# Reading an antibody interface with a DUF6894 family protein

The target is a DUF6894 family protein from an unclassified Bradyrhizobium.

Target sequence: MIRYYFDVVIDDDVTVDEEGELLLDVGSARQEASRTLAEIARDDLRLERTIAHLSIIMRTAKGPVCEVIFEWDPKSLQ

Starting antibody Fv, numbered sequentially along each chain: VH: EVTLKESGPALVKPTQTLTLTCTFSGFLNETDIGTLGWIRQPPGKALEWLANINYKDGKHYNPSLKNRLTISKDTSKNQVVLTMTNMDPVDTATYYCARLYFMIFEVWGQGTMVTVSS VL: DIQMTQSPSSLSASVGDRVTITCLASEDISYLLAWYQQKPGKAPKLLIYAAGLLASGVPSRFSGSGSGTDYTLTISSLQPEDFATYYCQQYYSRSLTFGGGTKVEIK

The predicted pose of the binder on its target:
């Protein structure tokens, strides 16, 4: 189990995750990041606002590992 | 597929106002345009950030140049405009438009050289 | 403003060499650092963001590391196309600042 941190990027702003979450591996962490992004995107649509860029920088104690980018569905947004 | 092209005068006299236009194109919808900005580079010198404007019209300026800069956006024309007042020979530089990705410059225009001289 | 100090300002190297360029921030920038490559007469090209994440299409011989105030760009085996000037940029502050650049020349 490794502690992963999920820093949320919304447009020009980053929110640093200081707590993190113990997860089995990088695959589990990417899945958690994707779920979190989907929740943020859903809340954005409910508030009638639009985010231009939405992603998570995944980190461990050794630094950034990857970025998970939310891809908006063009048809659902038109 | 996002492309950026700078346009404006190649020569400006001291004290004049510089107006630069960045025209962008690609298959981005309006919500994915994101943030566009301007960077300059004097010949043989380092890069200097000038200003950026986001999709929601949020604007940020280099503090050392803030009183001289105005940035605006017209998404209906696919343009971002930078105005810089009171030009001086030290402002001679190549001016770049760029698309920002969470405050890093992911896509750059080719740049336009602006010379400030009498 | 956060000042970025790059070193060295220039270096000479041969194809196949391991090259290391450093960037020192005047305060903690929390991995929010990018590296750019610029060839003469061309616009800069993003290489690395978030201190160590490669931009799309960037060869794996480029790597970044660092934390706090100290950051490093490494080219593991220098290629002919890597002779260029390299810039770091912090984006911890909205007042974005670049390093002075490091010119990598053929020996």
């Amino acid at each position: 189990m490794i502690r992963y941190y999920f820093d949320v990027v919304i447009d020009d702003d980053v929110t640093v995750d200081e707590e993190g979450e113990l997860l089995l591996d990088v695959g589990s962490a990417r899945q958690e990041a994707s779920r979190t992004l989907a929740e943020i995107a859903r809340d954005d649509l409910r508030l009638e606002r639009t985010i231009a860029h939405l992603s998570i920088i995944m980190r461990t104690a050794k630094g950034p590992v990857c970025e998970v980018i939310f891809e908006w569905d063009p048809k659902s947004l038109q | 597929e996002v492309t950026l092209k700078e346009s404006g005068p190649a020569l400006v006299k001291p004290t004049q106002t510089l107006t630069l236009t960045c025209t962008f194109s690609g298959f981005l919808n309006e919500t994915d345009i994101g943030t566009l900005g301007w960077i300059r580079q004097p010949p043989g010198k380092a890069l200097e950030w000038l200003a950026n404007i986001n999709y929601k019209d949020g604007k940020h300026y280099n503090p050392s140049l803030k009183n001289r800069l105005t940035i605006s956006k017209d998404t209906s024309k696919n343009q971002v405009v930078l105005t810089m007042t009171n030009m001086d020979p030290v402002d001679t530089a190549t001016y770049y438009c760029a698309r920002l990705y969470f405050m890093i410059f992911e896509v750059w225009g080719q740049g336009t050289m602006v010379t400030v001289s009498s | 403003d956060i000042q970025m100090t790059q070193s060295p300002s220039s270096l000479s190297a041969s194809v196949g060499d391991r090259v290391t360029i450093t960037c020192l921030a005047s305060e903690d920038i929390s991995y929010l650092l990018a590296w750019y490559q610029q060839k003469p007469g061309k616009a800069p090209k993003l290489l690395i963001y978030a201190a160590g994440l490669l931009a799309s299409g960037v060869p794996s011989r480029f790597s970044g590391s660092g934390s706090g105030t100290d950051y490093t760009l490494t080219i593991s085996s220098l290629q002919p196309e890597d002779f260029a000037t390299y810039y770091c940029q912090q984006y911890y502050s909205r007042s974005l600042t670049f390093g002075g650049g490091t010119k990598v020349e053929i020996k």

The structures and outcomes here are all computed predictions, and none has been tested experimentally.

## The heavy-chain loops and the light-chain edge

Trial 1 edits T to I at position H:31 and F to R at H:102 (H: and L: mark the binder's heavy and light chains; target residues have no prefix). H:T31 grazes I51 and A52, while H:F102 rests on V9 and V14. Is the variant predicted to bind more tightly than the start?

Prediction: Yes, more tightly, and it becomes the parent sequence. H:I31 lies along the loop from R49 to A52. H:R102 contacts V9 and H53 and forms a salt bridge with E67, which H:Y101 releases. Fuller packing and charge pairing may both contribute.

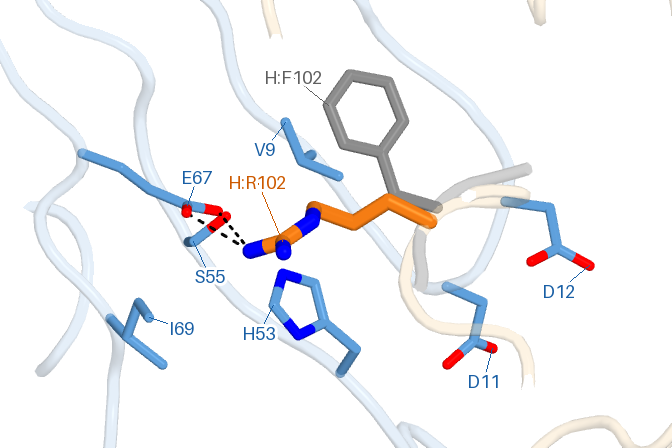
F to R at H:102 near V9, H53 and E67, with the old side chain gray, the new one orange and target residues blue. Each close-up shows one of several predicted models, with close polar atoms joined by dashes; the discussion ignores those that don't recur across predictions.

Trial 2 edits I to Y at H:31 and L to W at L:53. H:I31 covers R49 to A52, and L:L53 covers P64, V65 and C66. Is modelled binding gained or reduced?

Prediction: Reduced, so the parent sequence stays. H:Y31 hydrogen-bonds to the R49 backbone, and L:W53 reaches E67. However, H:D32 loses its salt bridge to R49 and L:Y49 loses E67, suggesting that the larger rings displace useful neighbours.

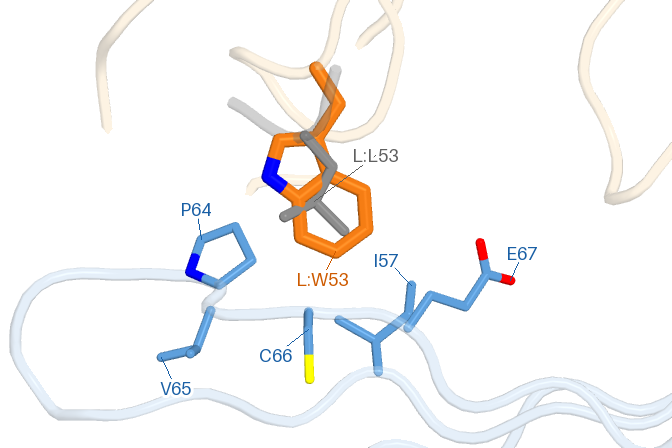
L to W at L:53, beside I57 and P64 through E67.

Trial 3 edits Y to V at H:55 and K to Y at H:56. Both original residues hydrogen-bond to the T50 backbone, and H:Y55 also leans on A52. How does predicted binding shift, if at all?

Prediction: It shifts far downward. H:V55 retains only A52, although H:Y56 bonds to D11 and the T50 backbone. H:I31 loses R49 and I51, and the H:D32 salt bridge breaks, so a looser hold on this target loop is the likely cost.

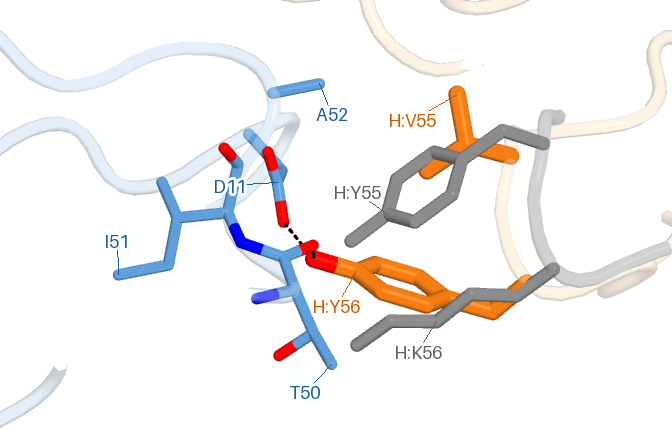
Y to V at H:55 and K to Y at H:56, with D11 and T50 through A52.

Trial 4 edits L to N at H:28 and M to D at H:103. H:L28 sits against K75, and H:M103 against D12. Should we expect tighter binding than with the parent sequence?

Prediction: No, binding is weaker. H:N28 makes no lasting contact. H:D103 gains a backbone hydrogen bond to D12 but sets one negative charge beside another. Repulsion, the lost K75 contact or both could be responsible.

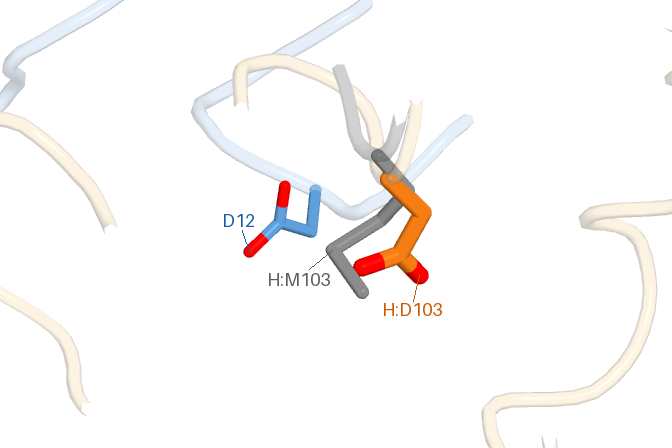
M to D at H:103, next to D12.

Trial 5 edits Y to L at H:55 and R to L at H:102. H:Y55 engages T50 and A52, while H:R102 meets V9, H53 and E67. Does computed binding rise or fall?

Prediction: It falls steeply. H:L55 loses steady contact, and the hold of H:I31 and H:D32 on the target loop slips. H:L102 keeps V9 and H53 but cannot pair with the charge of E67. H:Y101 returns to E67, apparently without making up the losses.

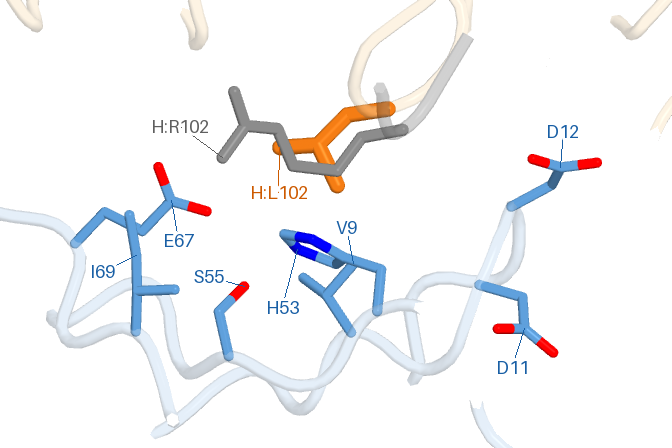
R to L at H:102, among V9, H53 and E67.

## CDR-H1, CDR-H3 and the light-chain face

Trial 6 edits D to Y at H:32 and Y to V at L:31. H:D32 pairs with R49, while L:Y31 hydrogen-bonds to D7 and lies against I57, R59 and P64. Which way, if either, does predicted binding move?

Prediction: Sharply down. The variant cannot be placed reliably on the target, so its contacts are unknown. Removing a salt bridge and a well-connected ring together may cost too much anchoring.

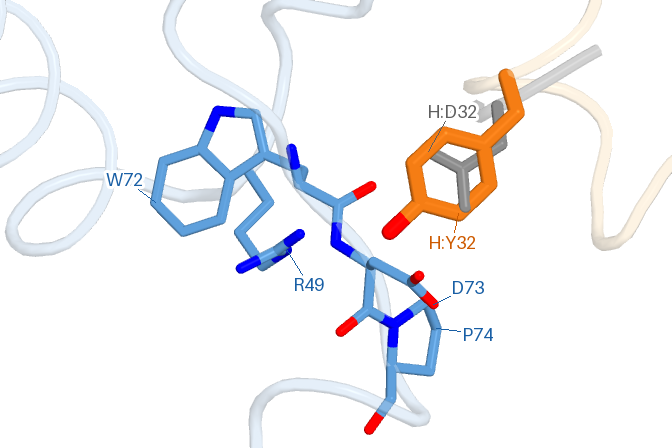
D to Y at H:32, with R49, W72, D73 and P74.

Trial 7 edits M to H at H:103 and Y to Q at L:31. H:M103 touches D12, and L:Y31 spans D7, I57, R59 and P64. Does the modelled variant bind more tightly?

Prediction: No, far more weakly, and its position on the target is uncertain. Glutamine can hydrogen-bond but lacks tyrosine's broad ring. That may matter, though the histidine could share the blame.

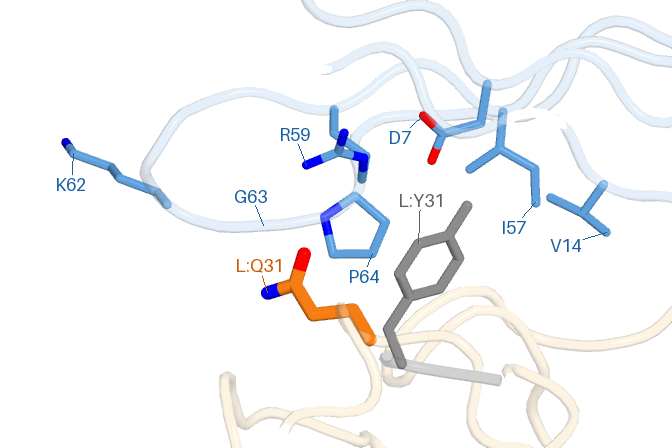
Y to Q at L:31, near D7, I57, R59 and P64.

Trial 8 edits D to W at H:32 and A to L at L:50. H:D32 bridges to R49, and L:A50 just brushes P64. Is predicted binding gained or reduced?

Prediction: Greatly reduced, with no dependable bound structure. Tryptophan cannot replace the negative charge, and leucine might crowd P64, but no contacts are available to confirm either idea.

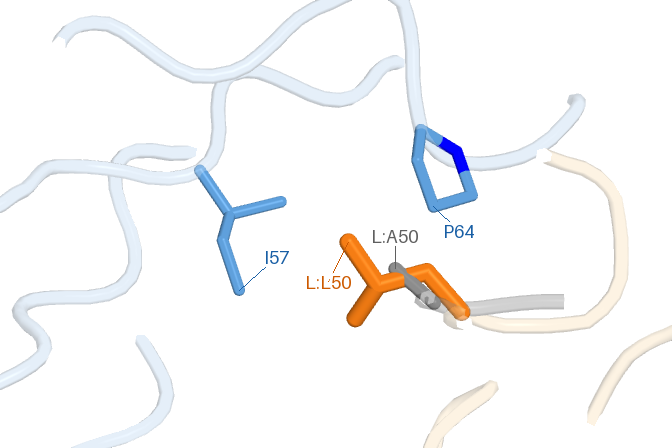
A to L at L:50, beside I57 and P64.

## CDR-H3 and its neighbours

Trial 9 edits Y to R at H:101 and M to L at H:103. H:Y101 only skims H53, and H:M103 rests on D12. How does computed binding respond?

Prediction: It shifts upward, and both edits enter the parent sequence. H:R101 lightly touches H53 and I69, while H:L103 still rests on D12. These small differences do not explain the gain.

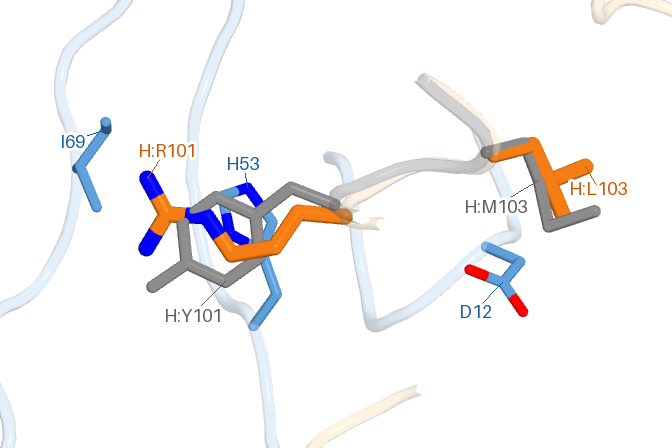
Y to R at H:101 and M to L at H:103, with D12, H53 and I69.

Trial 10 edits D to E at H:32 and G to M at H:34. H:D32 pairs with R49, and H:G34 grazes A52. Is binding expected to tighten?

Prediction: No, it weakens. Neither new residue holds the target, and H:I31 loses R49 and A52. Keeping the negative charge does not keep the salt bridge, perhaps because glutamate's length or methionine's bulk rearranges the loop.

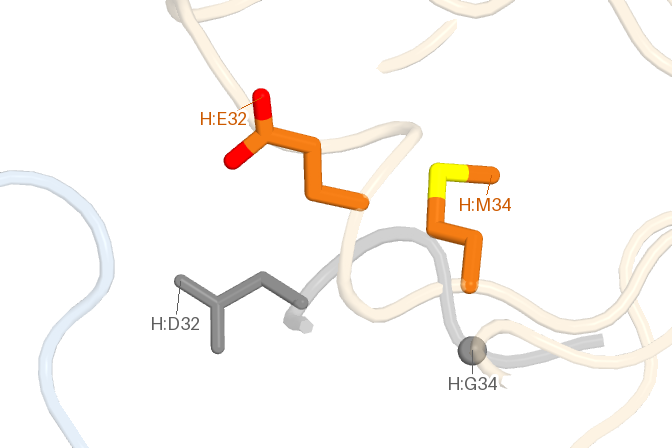
D to E at H:32 and G to M at H:34, with the old binder overlaid on the new pose and no target residue close enough to draw.

Trial 11 edits L to N at H:28 and L to R at H:103. H:L28 now just brushes S76, and H:L103 lies against D12. Does modelled binding gain or lose?

Prediction: It loses. H:N28 again has no stable partner, yet H:R103 adds a hydrogen bond to the D12 backbone and a salt bridge to D13. The contacts leave the decline unexplained.

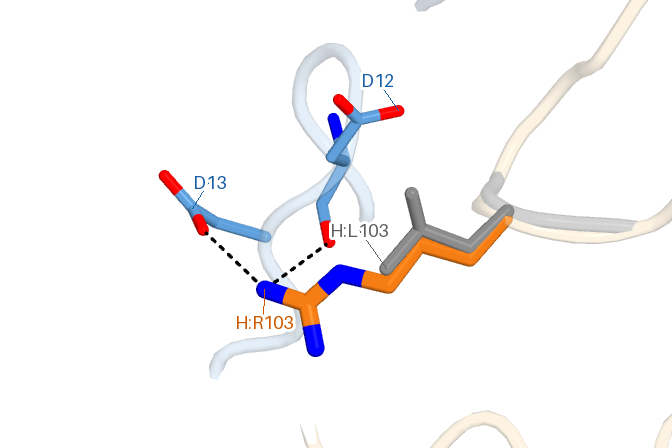
L to R at H:103, alongside D12 and D13.

Trial 12 edits L to Y at H:103 and L to H at L:53. The first leucine contacts D12, and the second covers P64 through C66. What happens to predicted binding?

Prediction: It drops a long way, and no trustworthy pose emerges. Rigid, partly polar rings may fit these sites less well than leucine, though the two effects cannot be separated.

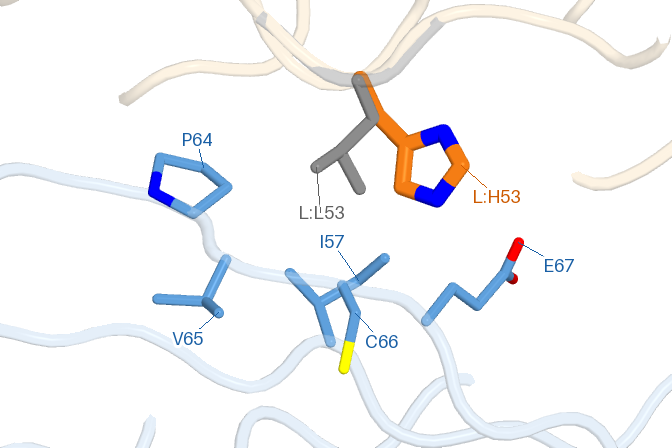
L to H at L:53 near I57 and P64 through E67, with the variant overlaid on the earlier design's pose.

Trial 13 edits L to A at H:100 and Y to H at L:91. Neither original residue has a steady target contact. Is this variant predicted to bind more tightly?

Prediction: Yes, and it becomes the parent sequence. The new residues also lack steady contacts, but H:Y55 gains a hydrogen bond to D11, and the backbones of H:R102 and H:L103 bond to D12. L:R94 gives up a salt bridge to D12. The benefit looks indirect, perhaps from CDR-H3 settling differently.

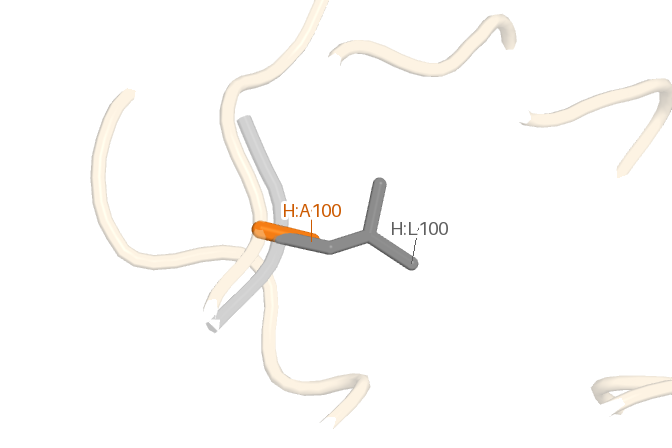
L to A at H:100, with no target residue near enough to show.

## CDR-H2 and the surrounding loops

Trial 14 edits Y to V at H:55 and L to W at L:53. H:Y55 bonds to D11 and the T50 backbone and rests on A52, while L:L53 covers P64 through C66. Is computed binding gained or reduced?

Prediction: Much reduced. H:V55 hardly reaches its neighbours, and H:R102 loses its bond to D12. L:W53 adds I57 and E67, but L:Y49 stops packing against E67. The wider tryptophan contact apparently cannot offset these losses.

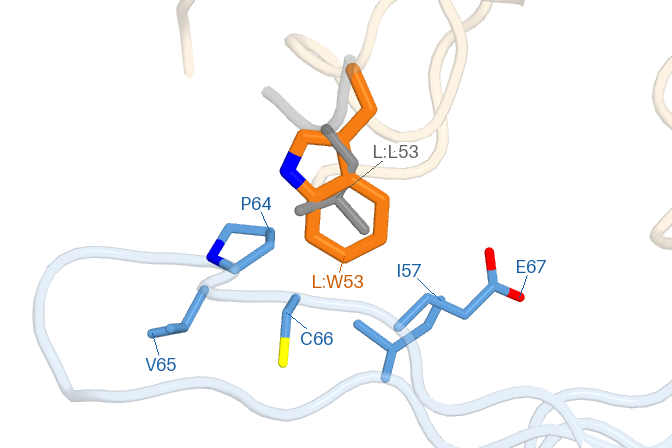
L to W at L:53, with I57, P64, V65, C66 and E67.

Trial 15 edits Y to W at H:55 and L to Y at H:103. H:Y55 engages D11, T50 and A52, while H:L103 holds D12 through packing and a backbone bond. How does modelled binding shift, if at all?

Prediction: It shifts downward. H:Y103 preserves the D12 contacts, but H:W55 only rests on T50, and L:R94 loses its salt bridge to D13. An aromatic ring alone seems insufficient at H:55, where tyrosine's hydroxyl probably matters.

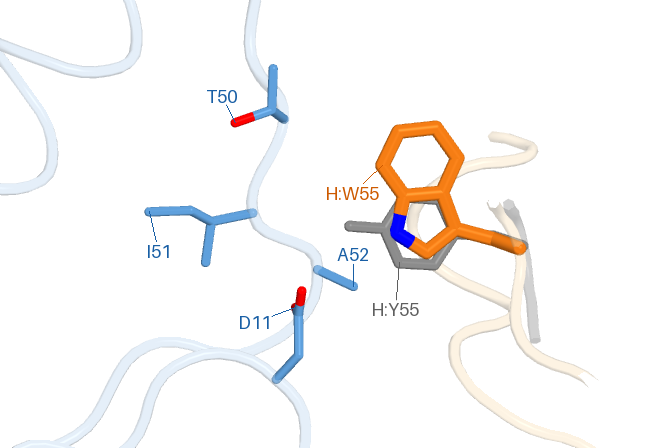
Y to W at H:55, near D11, T50, I51 and A52.

Trial 16 edits G to E at H:58 and R to K at L:94. H:G58 has no consistent target partner, and L:R94 pairs with D13. Should we expect tighter binding?

Prediction: No, binding is essentially unchanged, and the parent sequence stays. H:E58 finds no partner either, while L:K94 keeps the salt bridge. Either positive side chain appears to serve.

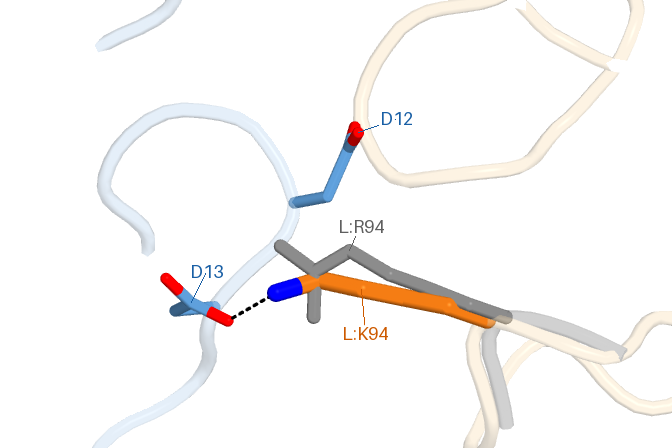
R to K at L:94, beside D12 and D13.

Trial 17 edits D to I at H:32 and L to M at H:103. H:D32 bridges to R49, and H:L103 holds D12. Does predicted binding rise or fall?

Prediction: It falls. H:M103 keeps the D12 contacts, but H:I32 disengages and H:I31 loses R49 and I51. The missing salt bridge is the likelier cause, although the edits are not tested apart.

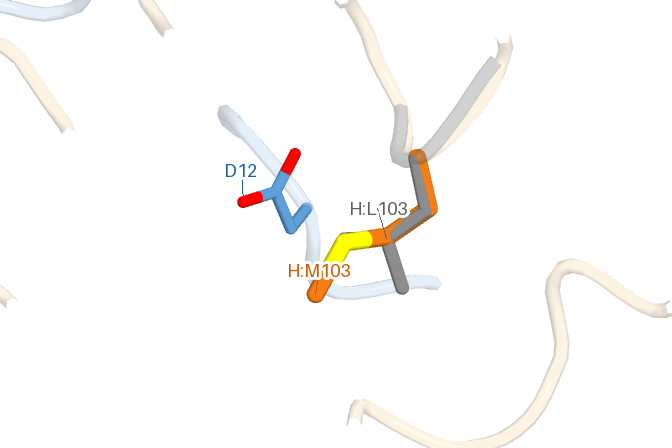
L to M at H:103, next to D12.

## The whole interface

The best design is the trial 13 variant, predicted to bind far better than the start. It carries H:I31 and H:R102 from trial 1, H:R101 and H:L103 from trial 9, and H:A100 and L:H91 from trial 13.

Final sequence: VH: EVTLKESGPALVKPTQTLTLTCTFSGFLNEIDIGTLGWIRQPPGKALEWLANINYKDGKHYNPSLKNRLTISKDTSKNQVVLTMTNMDPVDTATYYCARARRLIFEVWGQGTMVTVSS VL: DIQMTQSPSSLSASVGDRVTITCLASEDISYLLAWYQQKPGKAPKLLIYAAGLLASGVPSRFSGSGSGTDYTLTISSLQPEDFATYYCQQHYSRSLTFGGGTKVEIK

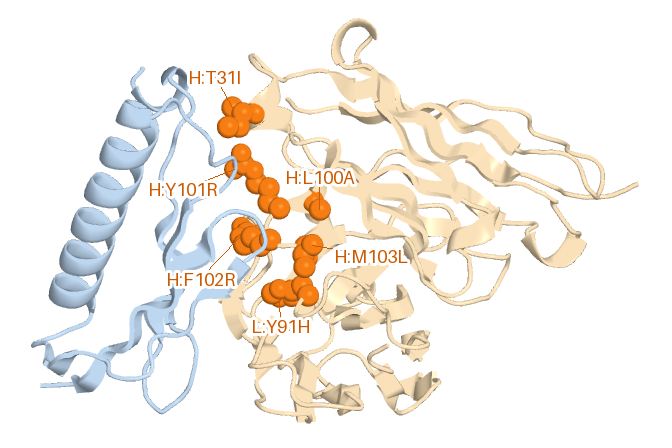
The final complex, with the target pale blue, the binder pale orange and side chains that differ from the start as orange spheres.

Because every trial pairs two edits, preferences at single positions are inferences. Along the target loop from R49 to A52, the predictions favor a branched hydrophobic residue at H:31, aspartate at H:32 to pair with R49, and tyrosine at H:55 to bond with D11 and the T50 backbone.

In CDR-H3, they favor arginine at H:101, which in the final model meets H53 and the A52 backbone, and arginine at H:102 to cover V9 and H53 and pair with E67. Leucine suits H:103 beside D12, and alanine at H:100 with histidine at L:91 seems to support this loop indirectly.

On the light chain, they favor tyrosine at L:31 against D7, I57, R59 and P64, leucine at L:53 over P64 through C66, and a positive charge at L:94 facing D13. L:Y49 on E67 and L:L32 on V14 complete the modelled interface, though neither is varied.

The predictions argue against replacing H:D32, H:Y55 or L:Y31, placing a negative charge beside D12, or putting rings at H:31, H:103 or L:53. They favor added contacts mainly when the main anchors stay in place.